Engineer: The target is an HPt domain-containing protein from Duganella violaceicalia, and the site is a mostly helical surface. The binder is an 80-residue minibinder that meets it with two helices.

Target sequence: MQQSRAALLDLEELQDIYDDGALRVLLVQVRQHLTTDAASMHTEAASGAFADCTTTIHRLKSMLMFLSGERLRADFEDVEAALLNAPSAIATTLLRLQQQLDRFDAELAEALARLP

Starting binder: MSSLSEEIKRSLKKEIRKAFMEVFKVLLKIYEEVEEEEEEEEEEEEEKEEIEALKEILDEIFEIVPAVFYIFDELIDKID

Computed backbone of the complex, before any changes:
């Protein structure tokens, strides 16, 4: 029995919009940007570049909003609030976001494996 | 008619989502080009200022476009 949890990726809706070839290209592109921006947010926060980190967070949020609807919005808003109010202690909040991003990326990989 | 109305709403949401996804893909491509330009060795001070301005505009657009998309999506859902 596979676990039937609420998916973060709106795969069914995207399949209504894009054929399999176009969807494959999109999901690969998303994975690449997700990997790059997730690494950047940690590096930027660790180096104290909080304005850059905020920009990276906005980009990630924008990308995932179209793919996940509002399911990750609260996680991003927690990071945005922490960046504004207590940026020097943001590492824990970023780790929570990273856990959700890892889950989303696993869904992207699974979707790519199932596309014909 | 209510069955047809639901089909129309679903089709409208699909077309709007597709349009915004295509805009977003263009924005990502532009962002990548701006980052590649920023990393090039022969940047003059004036070029660095233009790149920074472009990045600020792109950041504002990345915030605004998804917000507008959700406004459309919410309004369509409220129609019964």
């Amino acid at each position: 029995m596979q676990q039937s949890r609420a998916a973060l990726l709106d795969l069914e809706e995207l399949q209504d919009i894009y054929d399999d070839g176009a969807l494959r290209v999109l999901l690969v592109q998303v994975r690449q940007h997700l990997t790059t921006d997730a690494a950047s947010m940690h590096t930027e926060a660790a180096s104290g570049a909080f304005a850059d980190c905020t920009t990276t967070i906005h980009r990630l949020k924008s990308m995932l909003m179209f793919l996940s609807g509002e399911r990750l919005r609260a996680d991003f808003e927690d990071v945005e609030a922490a960046l504004l109010n207590a940026p020097s202690a943001i590492a824990t909040t970023l780790l929570r976001l990273q856990q959700q991003l890892d889950r989303f990326d696993a869904e992207l990989a699974e979707a790519l494996a199932r596309l014909p | 008619m209510s069955s047809l109305s639901e089909e129309i709403k679903r089709s409208l949401k699909k077309e709007i989502r597709k349009a915004f996804m295509e805009v977003f893909k263009v924005l990502l491509k532009i962002y990548e080009e701006v980052e590649e330009e920023e990393e090039e060795e022969e940047e003059e001070e004036e070029e660095k200022e233009e790149i920074e301005a472009l990045k600020e505009i792109l950041d504002e657009i990345f915030e605004i476009v998804p917000a507008v998309f959700y406004i459309f999506d919410e309004l369509i859902d409220k129609i019964d």

Analyst: Every structure and outcome here is a prediction from modeled complexes, not a measurement. Each step is compared with the baseline, the best design so far.

Engineer: Binder D59 touches target T55 and hydrogen-bonds to H58, binder F69 lies on target F66, and binder Y70 on target M65 and E70. Give me a call on D59T+F69A+Y70E: keep, cut, or indifferent?

Analyst: Indifferent; predicted binding is flat, so the baseline stands. Threonine retains target T55 but loses H58, alanine still reaches F66, and glutamate trades packing for a salt bridge to R73. Gains and losses may cancel.

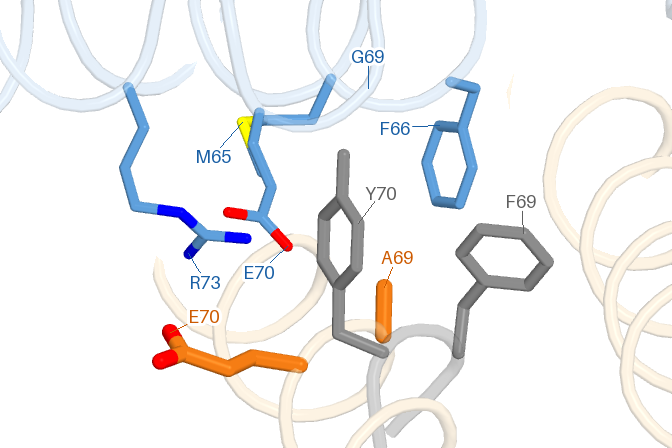
Y70E and F69A near target M65, F66 and R73, with old side chains gray, new ones orange and target residues blue. Dashes in these pictures mark polar contacts in a single prediction; some don't hold up in repeat predictions, and the text doesn't count them.

Engineer: Binder Y31 rests against target R59 and hydrogen-bonds to it. Evaluate Y31D+D59R, which also replaces the aspartate touching target T55 and H58.

Analyst: Predicted affinity decreases, and no reliable pose emerges. The new arginine might repel target R59, but this step cannot separate the replacements.

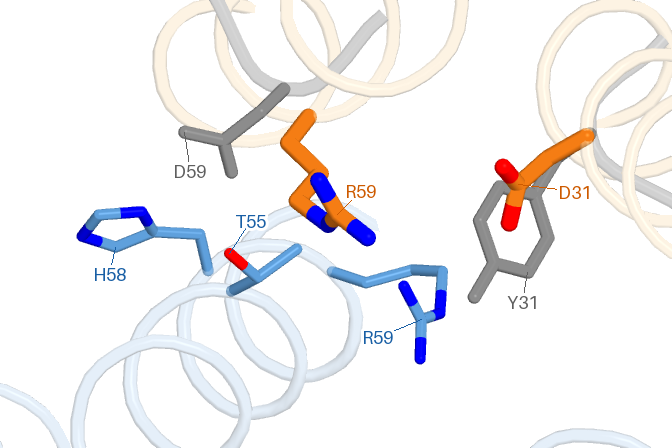
Y31D+D59R laid onto the baseline pose, near target T55, H58 and R59.

Engineer: With Y31D alone, removing the ring from target R59, does the binder become less sticky?

Analyst: No, it is predicted to be about equally sticky, and is not adopted. A salt bridge to target R59 apparently compensates. That implicates D59R in the previous loss, at least in that pairing.

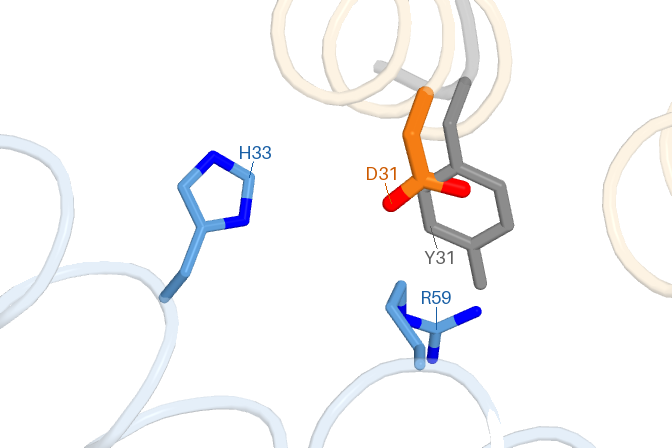
Y31D near target H33 and R59.

Engineer: Y31R+F69Y changes the binder rings touching target R59 and F66. Your call?

Analyst: Indifferent; modeled binding is level and the baseline stays. Tyrosine still lies on target F66. Arginine gains a hydrogen bond to target H33 and a salt bridge to D37, perhaps offset by the nearby positive R59.

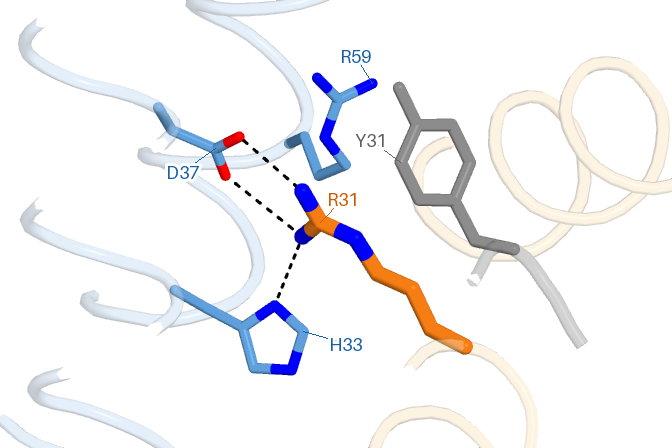
Y31R near target H33, D37 and R59.

Engineer: Binder M21, in the first helix, contacts target Y18 and F66. How does M21I affect affinity?

Analyst: Predicted affinity increases, making this the baseline. Isoleucine keeps both contacts and adds target L26. Its branched, less flexible side chain probably fits this hydrophobic patch better.

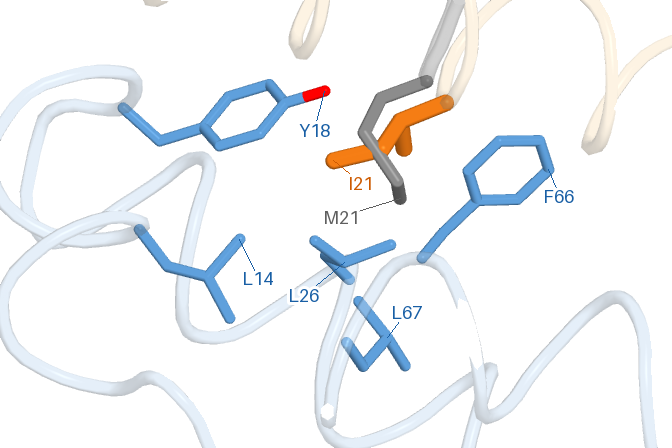
M21I among target Y18, L26 and F66.

Engineer: Binder R17 forms salt bridges with target D10 and E13, touches I17 and hydrogen-bonds to the F66 backbone. Binder L28 touches target H33 and R59. Binder Y70 lies against target M65, G69 and E70, bonding to the M65 backbone. Is R17L+L28M+Y70E less sticky?

Analyst: No, it is predicted to be stickier, and all three carry forward. Leucine sits against target I17 and F66, methionine against H33, and glutamate touches M65 while pairing with R73. Hydrophobic packing may outweigh the lost salt bridges, though no replacement earns individual credit.

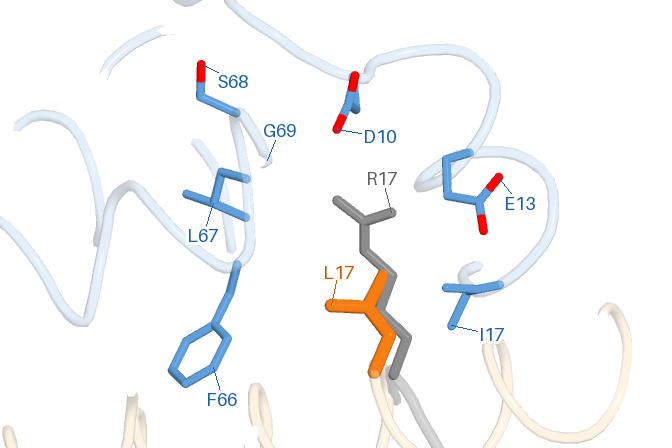
R17L near target D10, E13, I17 and F66.

Engineer: Binder P66, in the second helix, sits against target S62 and M65. Keep or cut P66L?

Analyst: Cut; predicted binding worsens. Leucine touches target K61 and S62, and both it and binder E70 are off target M65. Losing that nonpolar partner may outweigh contacts gained elsewhere, including binder D59's salt bridge to target R59.

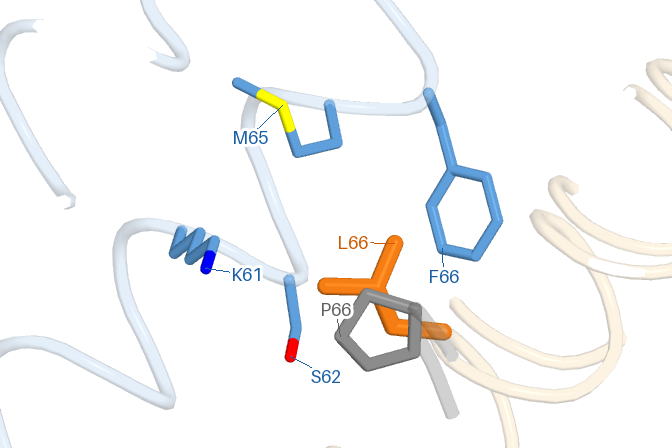
P66L near target K61, S62 and M65.

Engineer: Binder F62 leans on target R59, with a backbone hydrogen bond to target S62. Evaluate F62R.

Analyst: Predicted affinity falls sharply, with no dependable pose. Swapping a ring for a positive charge beside target R59 plausibly turns packing into repulsion.

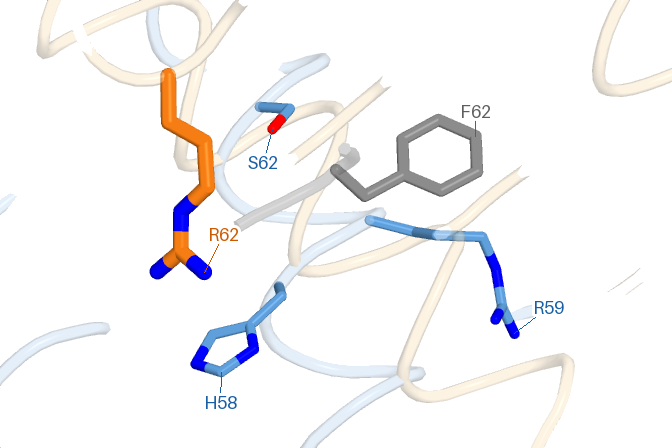
F62R laid onto the baseline pose, near target H58, R59 and S62.

Engineer: Binder Y31 still touches and hydrogen-bonds to target R59. Does Y31F make it less sticky?

Analyst: Yes, much less in the prediction, and its placement is uncertain. Only the hydroxyl is removed. Since aspartate and arginine were tolerated on an earlier baseline, this position seems to need a polar group.

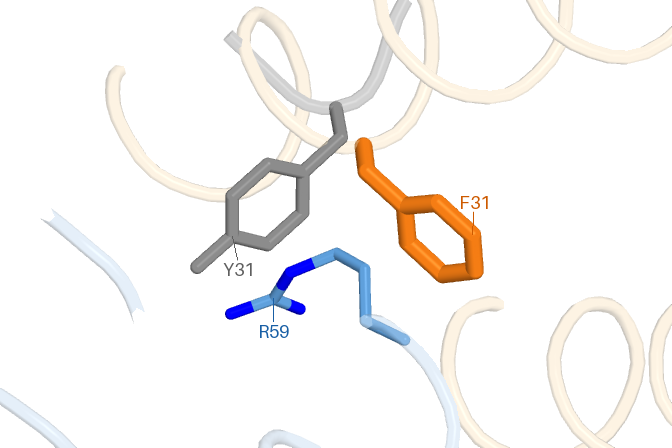
Y31F beside target R59.

Engineer: Binder E22 hydrogen-bonds to target Y18, binder F24 contacts target S62, M63 and F66, and binder P66 contacts target S62 and M65. Your call on E22A+F24Y+P66D?

Analyst: Cut; predicted binding is far worse, without a trustworthy pose. Burying a hydroxyl or a charge against nonpolar residues could be costly, as could the lost hydrogen bond. The causes cannot be separated.

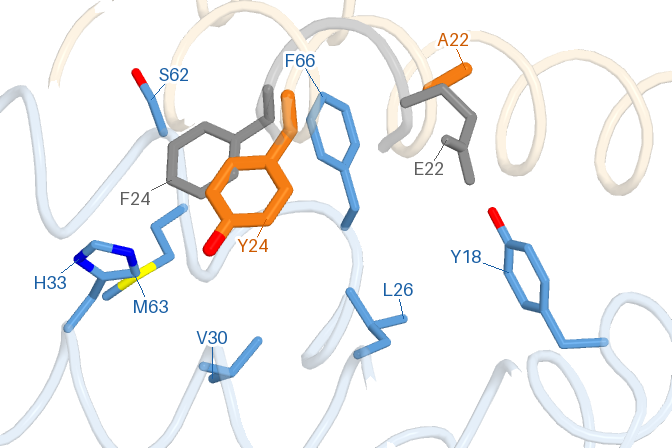
E22A and F24Y near target Y18, S62, M63 and F66.

Engineer: Binder M28 rests on target H33. What does M28E do to affinity?

Analyst: Predicted affinity drops steeply, and the pose is unresolved. Leucine and methionine both pack here, so a carboxylate may be too costly to strip of water.

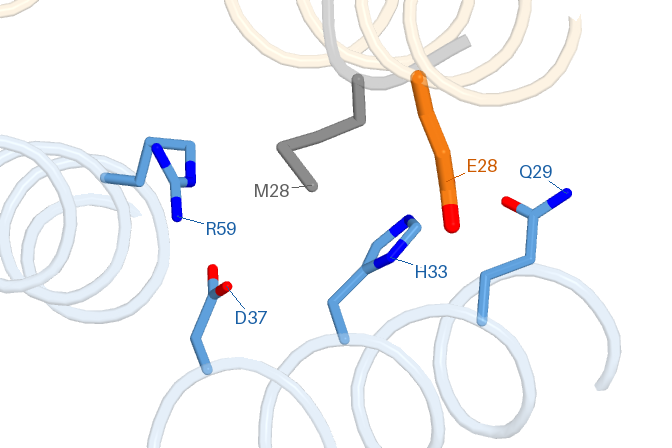
M28E laid onto the baseline pose, near target H33, D37 and R59.

Engineer: Back to binder F62, against target R59 and S62. Is F62Y less sticky?

Analyst: Yes, it is predicted to be, so phenylalanine stays. Tyrosine keeps the same contacts, and binder M28 gains target Q29, so the contacts leave the loss unexplained.

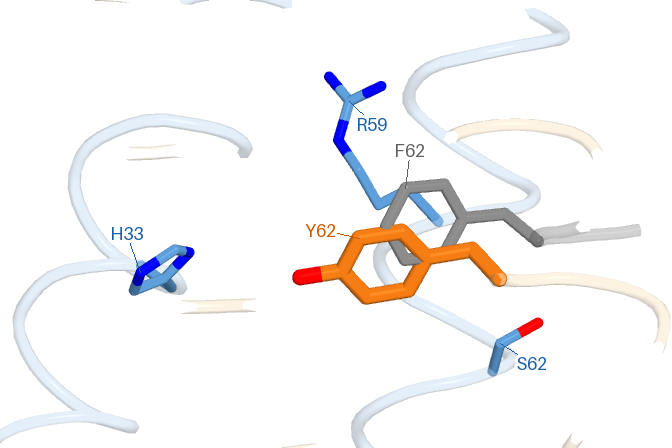
F62Y near target H33, R59 and S62.

Engineer: Binder I21 now touches target Y18 and L26, and binder K25 also touches L26. Keep or cut I21M+K25N?

Analyst: Cut; modeled binding is much worse, with no convincing pose. This reverses an earlier gain, and short, polar asparagine may cover target L26 poorly, though its share is unknown.

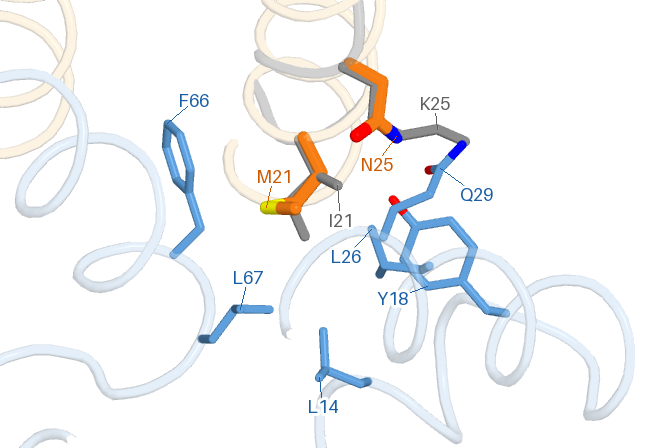
I21M+K25N near target Y18, L26 and F66.

Engineer: Evaluate K25L, replacing only that lysine against target L26.

Analyst: Predicted affinity increases, and this becomes the baseline. Leucine retains the contact and is probably a better partner for another leucine. The gain comes despite binder E22 losing its hydrogen bond to target Y18.

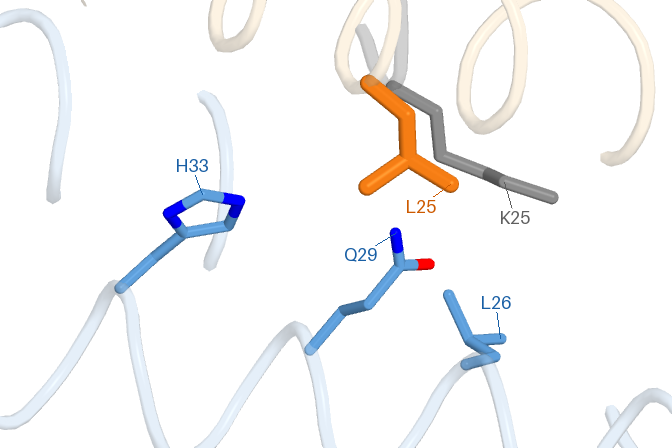
K25L near target L26, Q29 and H33.

Engineer: On this baseline, binder F62 still leans on target R59. Is F62R less sticky here?

Analyst: Yes, far less by prediction, again with no reliable pose. The same charge conflict is a likely reason.

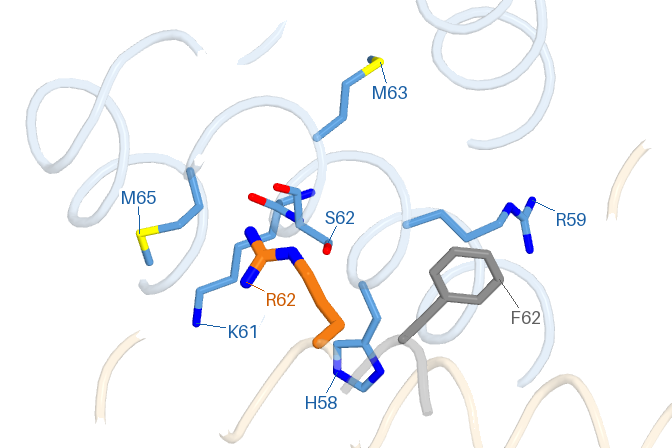
F62R laid onto the baseline pose, near target R59, K61 and S62.

Engineer: Binder V65 contacts target F66, and binder P66 contacts target S62 and M65. Your call on V65N+P66L?

Analyst: Keep; predicted binding improves. Asparagine only grazes target F66, while leucine now lies on M65 and F66. Binder D59 gains a hydrogen bond to target H58, although binder I21 leaves target L26 and binder E70 leaves target M65. P66L alone hurt on an earlier baseline, so V65N or the intervening K25L may let leucine reach more hydrophobic partners.

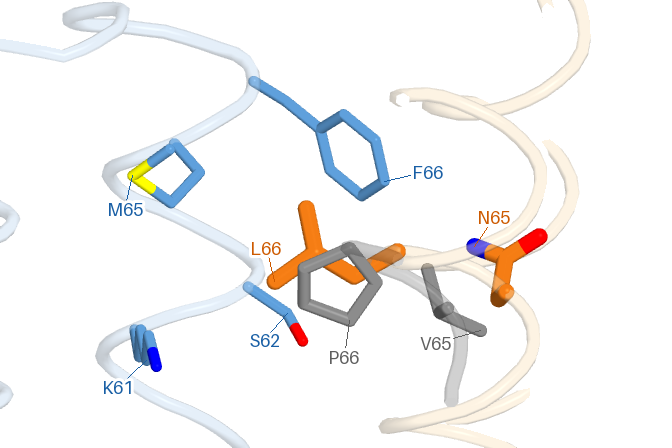
V65N+P66L near target S62, M65 and F66.

Engineer: Which design is best overall?

Analyst: That last one, R17L+M21I+K25L+L28M+V65N+P66L+Y70E, has a confidently modeled interface and is predicted to bind far better than the start.

Final binder: MSSLSEEIKRSLKKEILKAFIEVFLVLMKIYEEVEEEEEEEEEEEEEKEEIEALKEILDEIFEINLAVFEIFDELIDKID

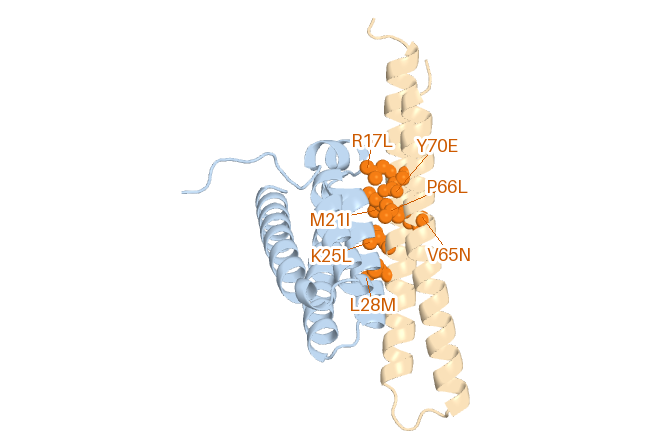
The final complex, with the target pale blue, the binder pale orange and side chains differing from the start as orange spheres.

Engineer: What does this target want from a binder?

Analyst: The predictions favor hydrophobic cover around target F66, supplied by binder L17, F20, I21, F24, L66 and F69, with binder L25 on target L26 and binder M28 on target H33. Leucine at binder position 66 is favored only in context, here alongside N65 and L25.

Against target R59, they favor phenylalanine at binder position 62 and a polar group at 31. At the edges, binder K14, E22, E32, D59 and E70 make polar contacts with target D16, Y18, H33, H58 and R73 respectively, though none is shown to be essential.

On the binder, they disfavor arginine or tyrosine at 62, phenylalanine at 31, glutamate at 28, a return to methionine at 21, and probably arginine at 59.